Q: How does a binder grip a surface where greasy side chains lie among lysines and other polar groups? That is the problem at this site on large ribosomal subunit protein uL6 from Protochlamydia amoebophila.

The target sequence: MSRKGKLPISLPNGVEVKVSNTEVAVKGPKGALTQKLIPGVNVNVEGNEVLVSLADEEAKLAHFHGLYRTLIHNMVVGTTEGFEKKLEMIGVGYRAAVQGDLLDLQLGFSHPCKLPIPKGLAVKVDKNTLITISGFDKHLVGQFAATVRSQRPPEPYQGKGIRYAGEFVRKKAGKAAAKK

The starting design, a 75-residue minibinder: DELINKIRDMLYELLREVFERQEEIKEEIDDIKENDEDGDKEAFRIVEDLFEEDTRLYKIKQTIMELLIIIHENQ

Folding the sequences together gives this model.
Amino acid sequence: MSRKGKLPISLPNGVEVKVSNTEVAVKGPKGALTQKLIPGVNVNVEGNEVLVSLADEEAKLAHFHGLYRTLIHNMVVGTTEGFEKKLEMIGVGYRAAVQGDLLDLQLGFSHPCKLPIPKGLAVKVDKNTLITISGFDKHLVGQFAATVRSQRPPEPYQGKGIRYAGEFVRKKAGKAAAKK
Amino acid sequence: DELINKIRDMLYELLREVFERQEEIKEEIDDIKENDEDGDKEAFRIVEDLFEEDTRLYKIKQTIMELLIIIHENQ
């Protein structure tokens, strides 16, 4: 009987999937990704479809059809279309620039803030305040975006910091408003 | 040997919990988007916070998977 992981994954044109006992590799027009297979999970390629199967579907692995289907789907999307996240710097004098393989952030700190750009990512800065992070690995893009935002998250009083583009930052009343 | 089996069982359980939370996150995002008729700024923030949690869970998930592989290779 059909299970979530037994639903085939259709491969778009230009995408090749190679499978070994220990990993699955997806190669598309934008790049290539690999994912290691935990014991008991098998991946098969038939024509332009990919199927996930489990060695023991009544064991503790029964829920992992969906896990690997999602991982492979995201690899297909990343290697064909790509993923991106946009960040916005809010605050007077806050700015960003790409310097070689570093993202240079001027955030009003007394120390430098230069972040190495991971391999597989491209970073673009518009008008010194709009940072676009792109790549073919969804989670690498998301991880680096979170790292950049963490350097100065939006503060609750004036909203200064680095936020995701379109992120609303709730302002709090200050201590002076509390009259104590 | 018995400790290794216990560790393996615990890692499988943790992996399942992480995956289930990621599925919950997906459902929460879909529900928020379906009920957000006006592009509410709070809804947008909640969705982005959920994406950020999912990203952290992905790293944890990959680490658990690597540990399971290491245990298997050392049998």

A: It has to cover nonpolar patches while finding partners for the polar groups it buries, here using two helices. All structures and binding outcomes are computational estimates, and none has been measured. Each variant is made from, and compared with, the best design so far, called the template.

Q: What happens with D9Q and Q62H together in the binder?

A: D9, on helix 1, forms a salt bridge with target K60, and Q62, on helix 2, hydrogen-bonds to target Q35. The variant is predicted to bind more weakly. It has no reliable placement on the target, and either disrupted polar pairing could be responsible.

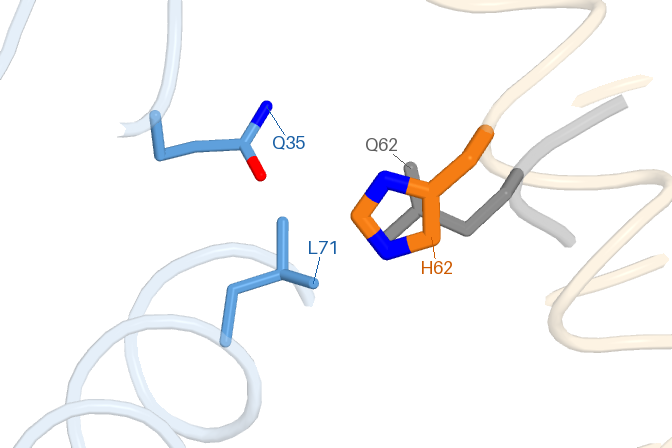
Q62H near target Q35 and L71, with the old side chain gray, the new one orange and target residues blue. Throughout, dashed lines are the polar contacts of just the one model drawn; only those that persist from model to model count as bonds in the text.

Q: What about Y58T?

A: Y58, on helix 2, rests against target H139. The change is predicted to impair binding. No dependable complex emerges, but threonine may be too short to replace the ring.

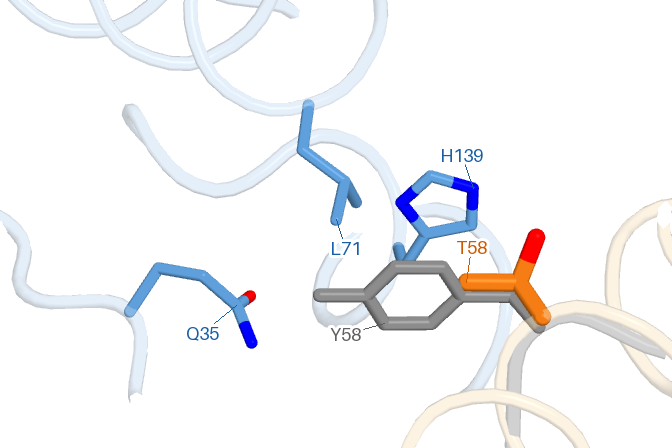
Y58T laid onto the template's pose, with target Q35, L71 and H139.

Q: And E52W with I69F?

A: Both lie on helix 2, where E52 touches target A146 and I69 meets target K36 and L37. Weaker binding is predicted. The new contacts are uncertain; either aromatic side chain might be too bulky.

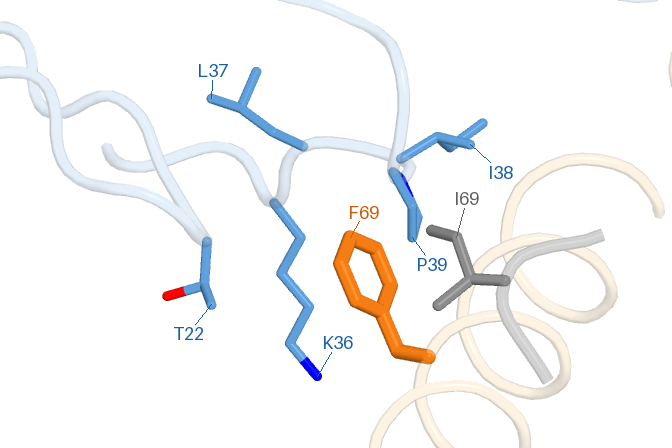
I69F beside target K36, L37, I38 and P39.

Q: What does R16N do?

A: R16, on helix 1, lies against target H63. Predicted binding is about the same, so the template stays. Asparagine still touches that histidine, suggesting that this contact needs neither arginine's length nor its charge.

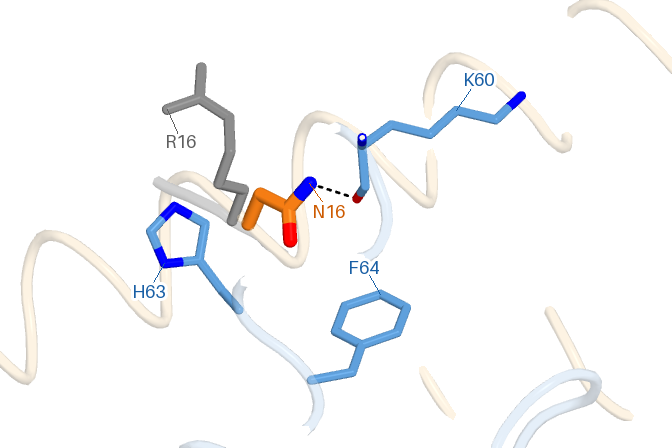
R16N with target K60, H63 and F64.

Q: How does Y58S fare?

A: It removes the ring that meets target H139, and the variant is predicted to bind more weakly. Its position on the target is unclear, though serine, like threonine, probably lacks the reach.

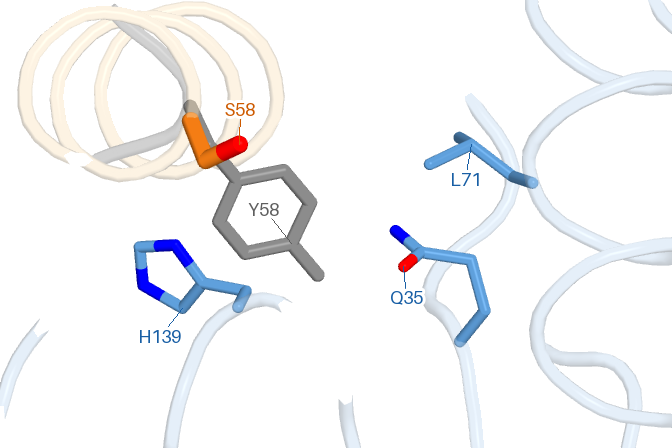
Y58S near target Q35, L71 and H139.

Q: Suppose R16Q is combined with Q62Y?

A: R16 touches target H63, while Q62 bonds to target Q35. The pair is predicted to impair binding, and yields no trustworthy pose. Since position 16 tolerates asparagine, suspicion falls on Q62Y, but this variant cannot separate them.

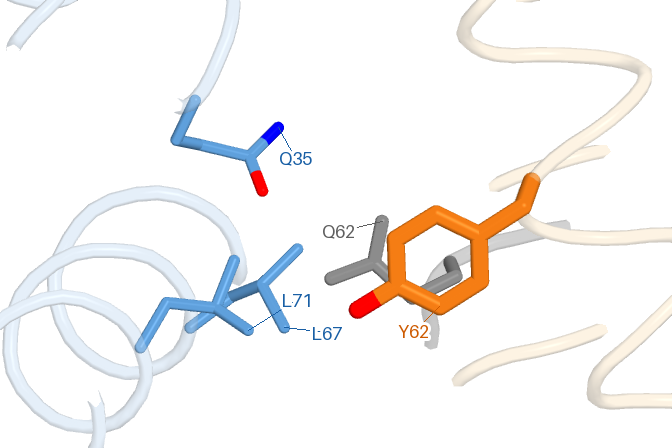
Q62Y with target Q35, L67 and L71.

Q: And Y58Q?

A: Glutamine replaces the tyrosine lying against target H139, and binding is predicted to weaken. The contacts are unresolved, but a longer polar side chain is no substitute either, which suggests that the broad ring matters.

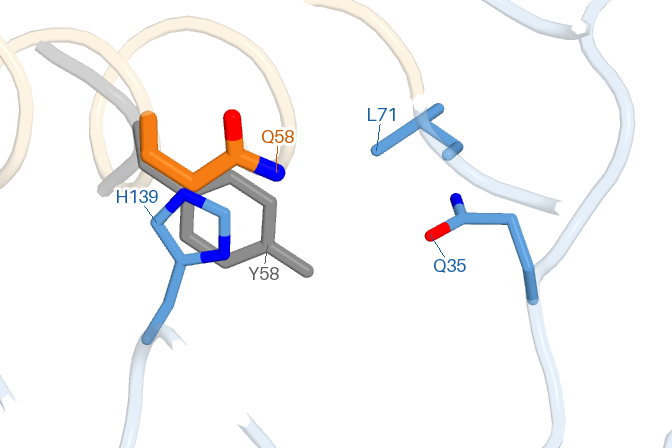
Y58Q laid onto the template's pose, near target Q35, L71 and H139.

Q: What about D38P?

A: D38 sits in the binder's loop, with no steady target contact. This variant is predicted to bind more tightly and becomes the template. Proline makes no steady contact either, but binder F51 now meets target K85 and Y164, and binder K59 meets target Q143. A stiffer loop may help position helix 2.

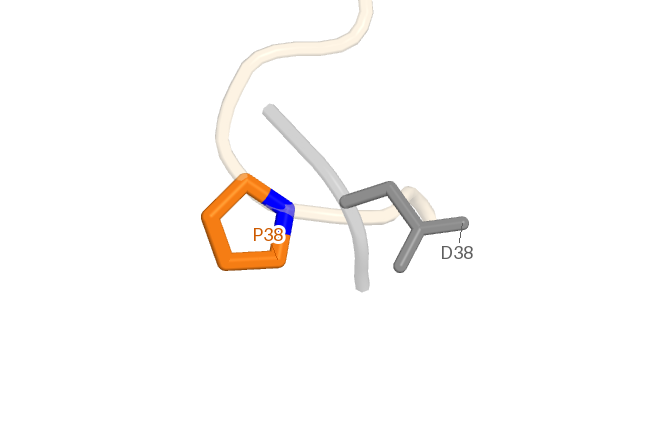
D38P with the old binder laid onto the new pose, and no target residue near enough to draw.

Q: What comes of Q62K with L68P?

A: On helix 2, Q62 bonds to target Q35 and L68 just grazes target P39. The variant is predicted to bind far more weakly. No convincing complex forms. Proline could break the helix, and lysine could spoil the polar pairing; their shares are unknown.

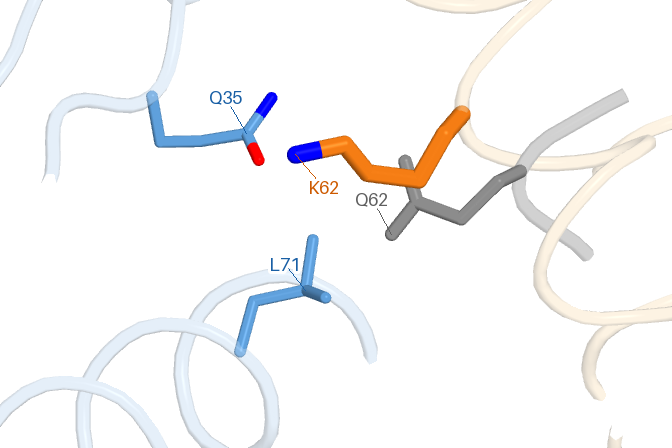
Q62K beside target Q35 and L71.

Q: How about L15Y?

A: L15, on helix 1, nestles against target F64 and L67. The change is predicted to impair binding severely. Without a reliable pose, crowding by the larger ring is only a plausible explanation.

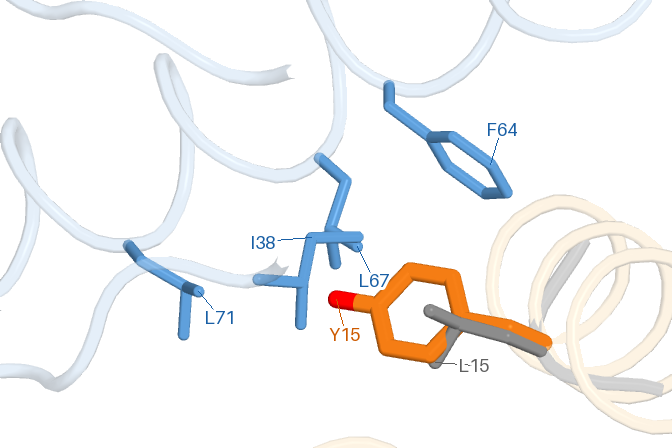
L15Y laid onto the template's pose, among target I38, F64, L67 and L71.

Q: And R16E together with F51E?

A: In this template R16 touches target H63 and F64, and F51, on helix 2, covers target K85, G142 and Y164. The pair is predicted to bind more weakly. The binder shifts: its E16 hydrogen-bonds to target H63, its E51 forms a salt bridge with target K85, and its D54 bonds to target H139. These gains may not repay the lost aromatic packing, although neither change is isolated.

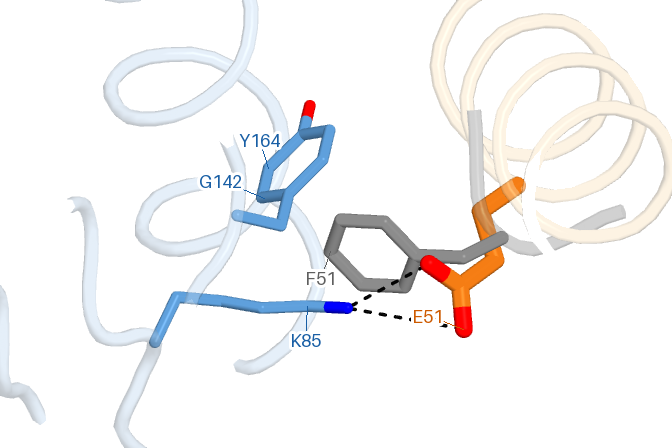
F51E with target K85, G142 and Y164.

Q: What does M65R do?

A: M65, on helix 2, lies against target I38 and Y68. Much weaker binding is predicted. The binder cannot be placed with confidence, but burying a charge in this nonpolar patch is probably costly.

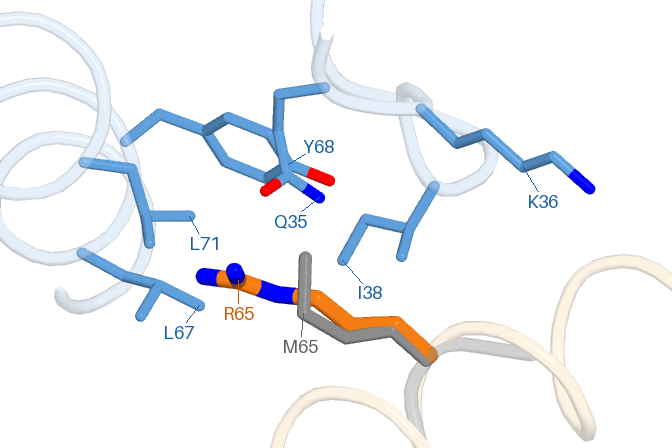
M65R laid onto the template's pose, near target I38, L67, Y68 and L71.

Q: How about L15S?

A: It gives up the leucine that touches target F64 and L67. The variant is predicted to bind far more tightly, so L15S joins D38P in the template. Serine hydrogen-bonds to target H63 and still touches F64. Binder F19 and the backbone of binder R16 also engage that histidine, while binder K59 loses target Q143. A small polar residue probably lets helix 1 settle in a way that leucine and tyrosine do not.

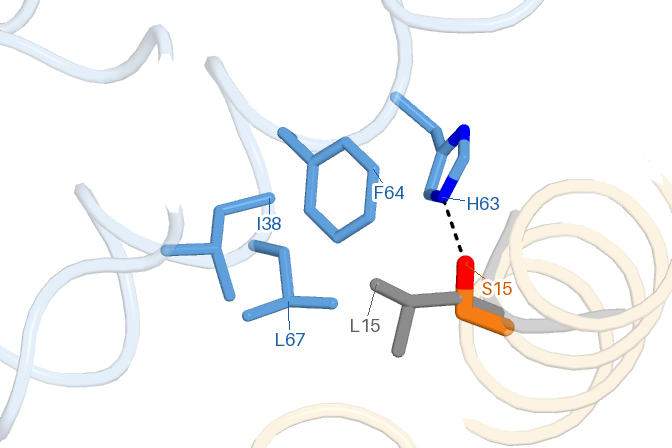
L15S among target I38, H63, F64 and L67.

Q: And Q62T by itself?

A: Q62 holds the hydrogen bond to target Q35. Replacing it is predicted to impair binding greatly. Threonine makes no steady contact, and other losses include the salt bridge from binder E66 to target K36 and the contact of binder Y58 with target L71. Glutamine's reach and amide seem to anchor this region, consistent with the paired variants carrying histidine, tyrosine or lysine here.

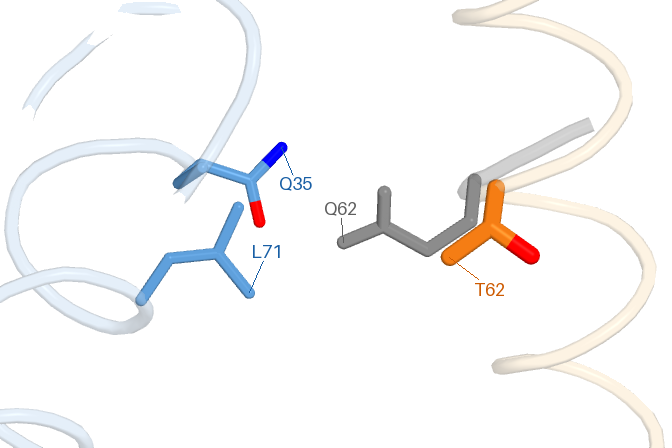
Q62T near target Q35 and L71.

Q: What happens with Y12D?

A: Y12, on helix 1, spreads across target K60, L61 and F64. The variant is predicted to bind much more weakly. Aspartate only brushes target L61, H63 and F64, and is presumably too short and too charged to cover this patch.

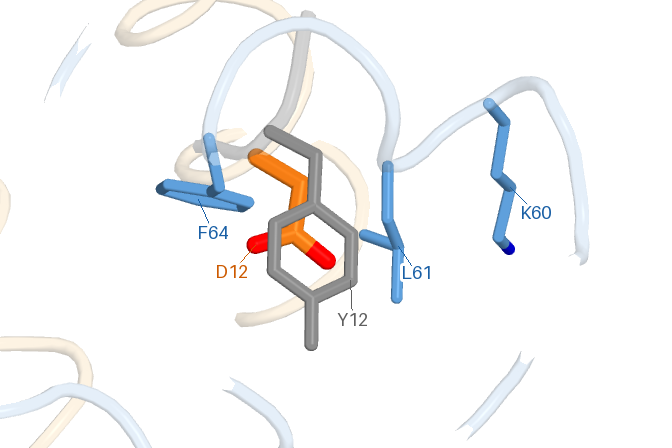
Y12D with target K60, L61 and F64.

Q: What about E48N with K61Q?

A: On helix 2, E48 touches target Y164 and K61 touches target L67. Together the changes are predicted to improve binding, and both enter the template. Each keeps its contact, while N48 adds a hydrogen bond to target K85 and binder K26 gains one to target T70. Binder F51 and M65 lose some packing. The new bonds may help, as may removing a charge beside target L67, but neither change can claim the credit alone.

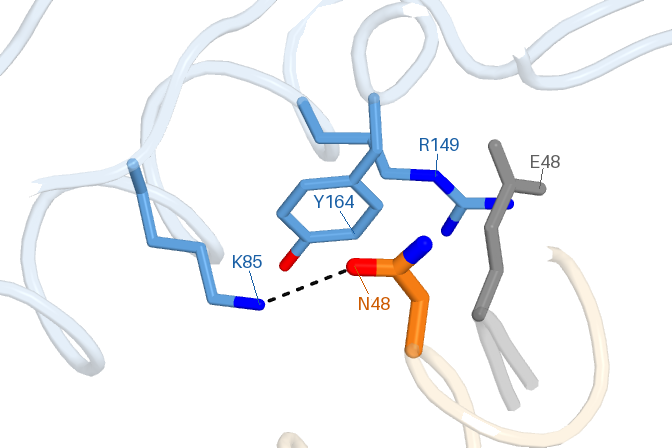
E48N beside target K85, R149 and Y164.

Q: And S15G?

A: S15 hydrogen-bonds to target H63 and rests against it and F64. The change is predicted to impair binding. Glycine scarcely reaches the histidine, so smallness alone seems insufficient: the hydroxyl probably matters, and glycine may also loosen the helix.

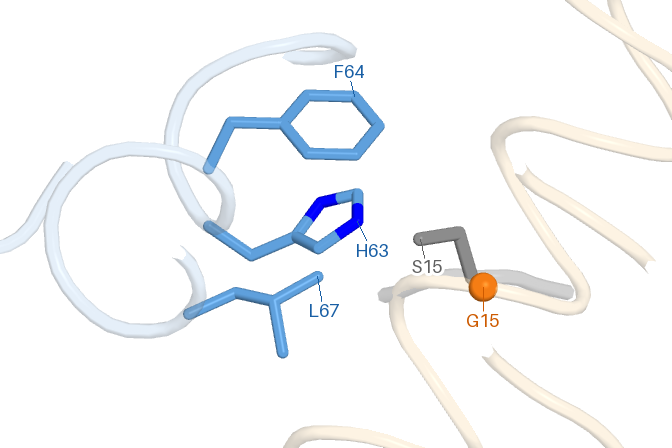
S15G with target H63, F64 and L67.

Q: Which design is best overall?

A: The one carrying L15S, D38P, E48N and K61Q. It is predicted to bind far more tightly than the start, with a confidently modelled interface.

Its sequence: DELINKIRDMLYELSREVFERQEEIKEEIDDIKENDEPGDKEAFRIVNDLFEEDTRLYKIQQTIMELLIIIHENQ

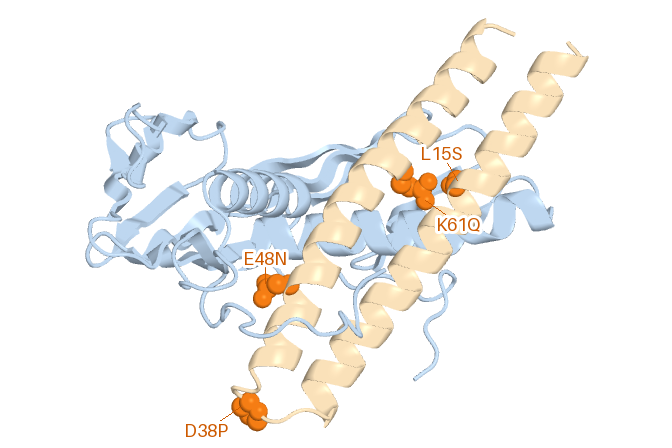
The final complex, with the target pale blue, the binder pale orange and side chains that differ from the start as orange spheres.

Q: So what does this target want from a binder?

A: On helix 1, the predictions favor an aromatic Y12 over target K60, L61 and F64, and a small, hydrogen-bonding S15 beside target H63. On helix 2, they favor the ring of Y58 against target H139 and L71, the amide of Q62 reaching target Q35, and a nonpolar M65 against target I38 and Y68. Proline is preferred at loop position 38.

Evidence from paired changes is less specific, but supports binder D9 and E52 opposite target K60 and R149, nonpolar binder F51 and I69, and neutral amides at binder positions 48 and 61. Position 16 tolerates asparagine.

Within the binder, the predictions disfavor bulk or glycine at 15, smaller polar replacements for the rings at 12 and 58, a shorter side chain at 62, a charge at 65 and, less certainly, proline inside helix 2.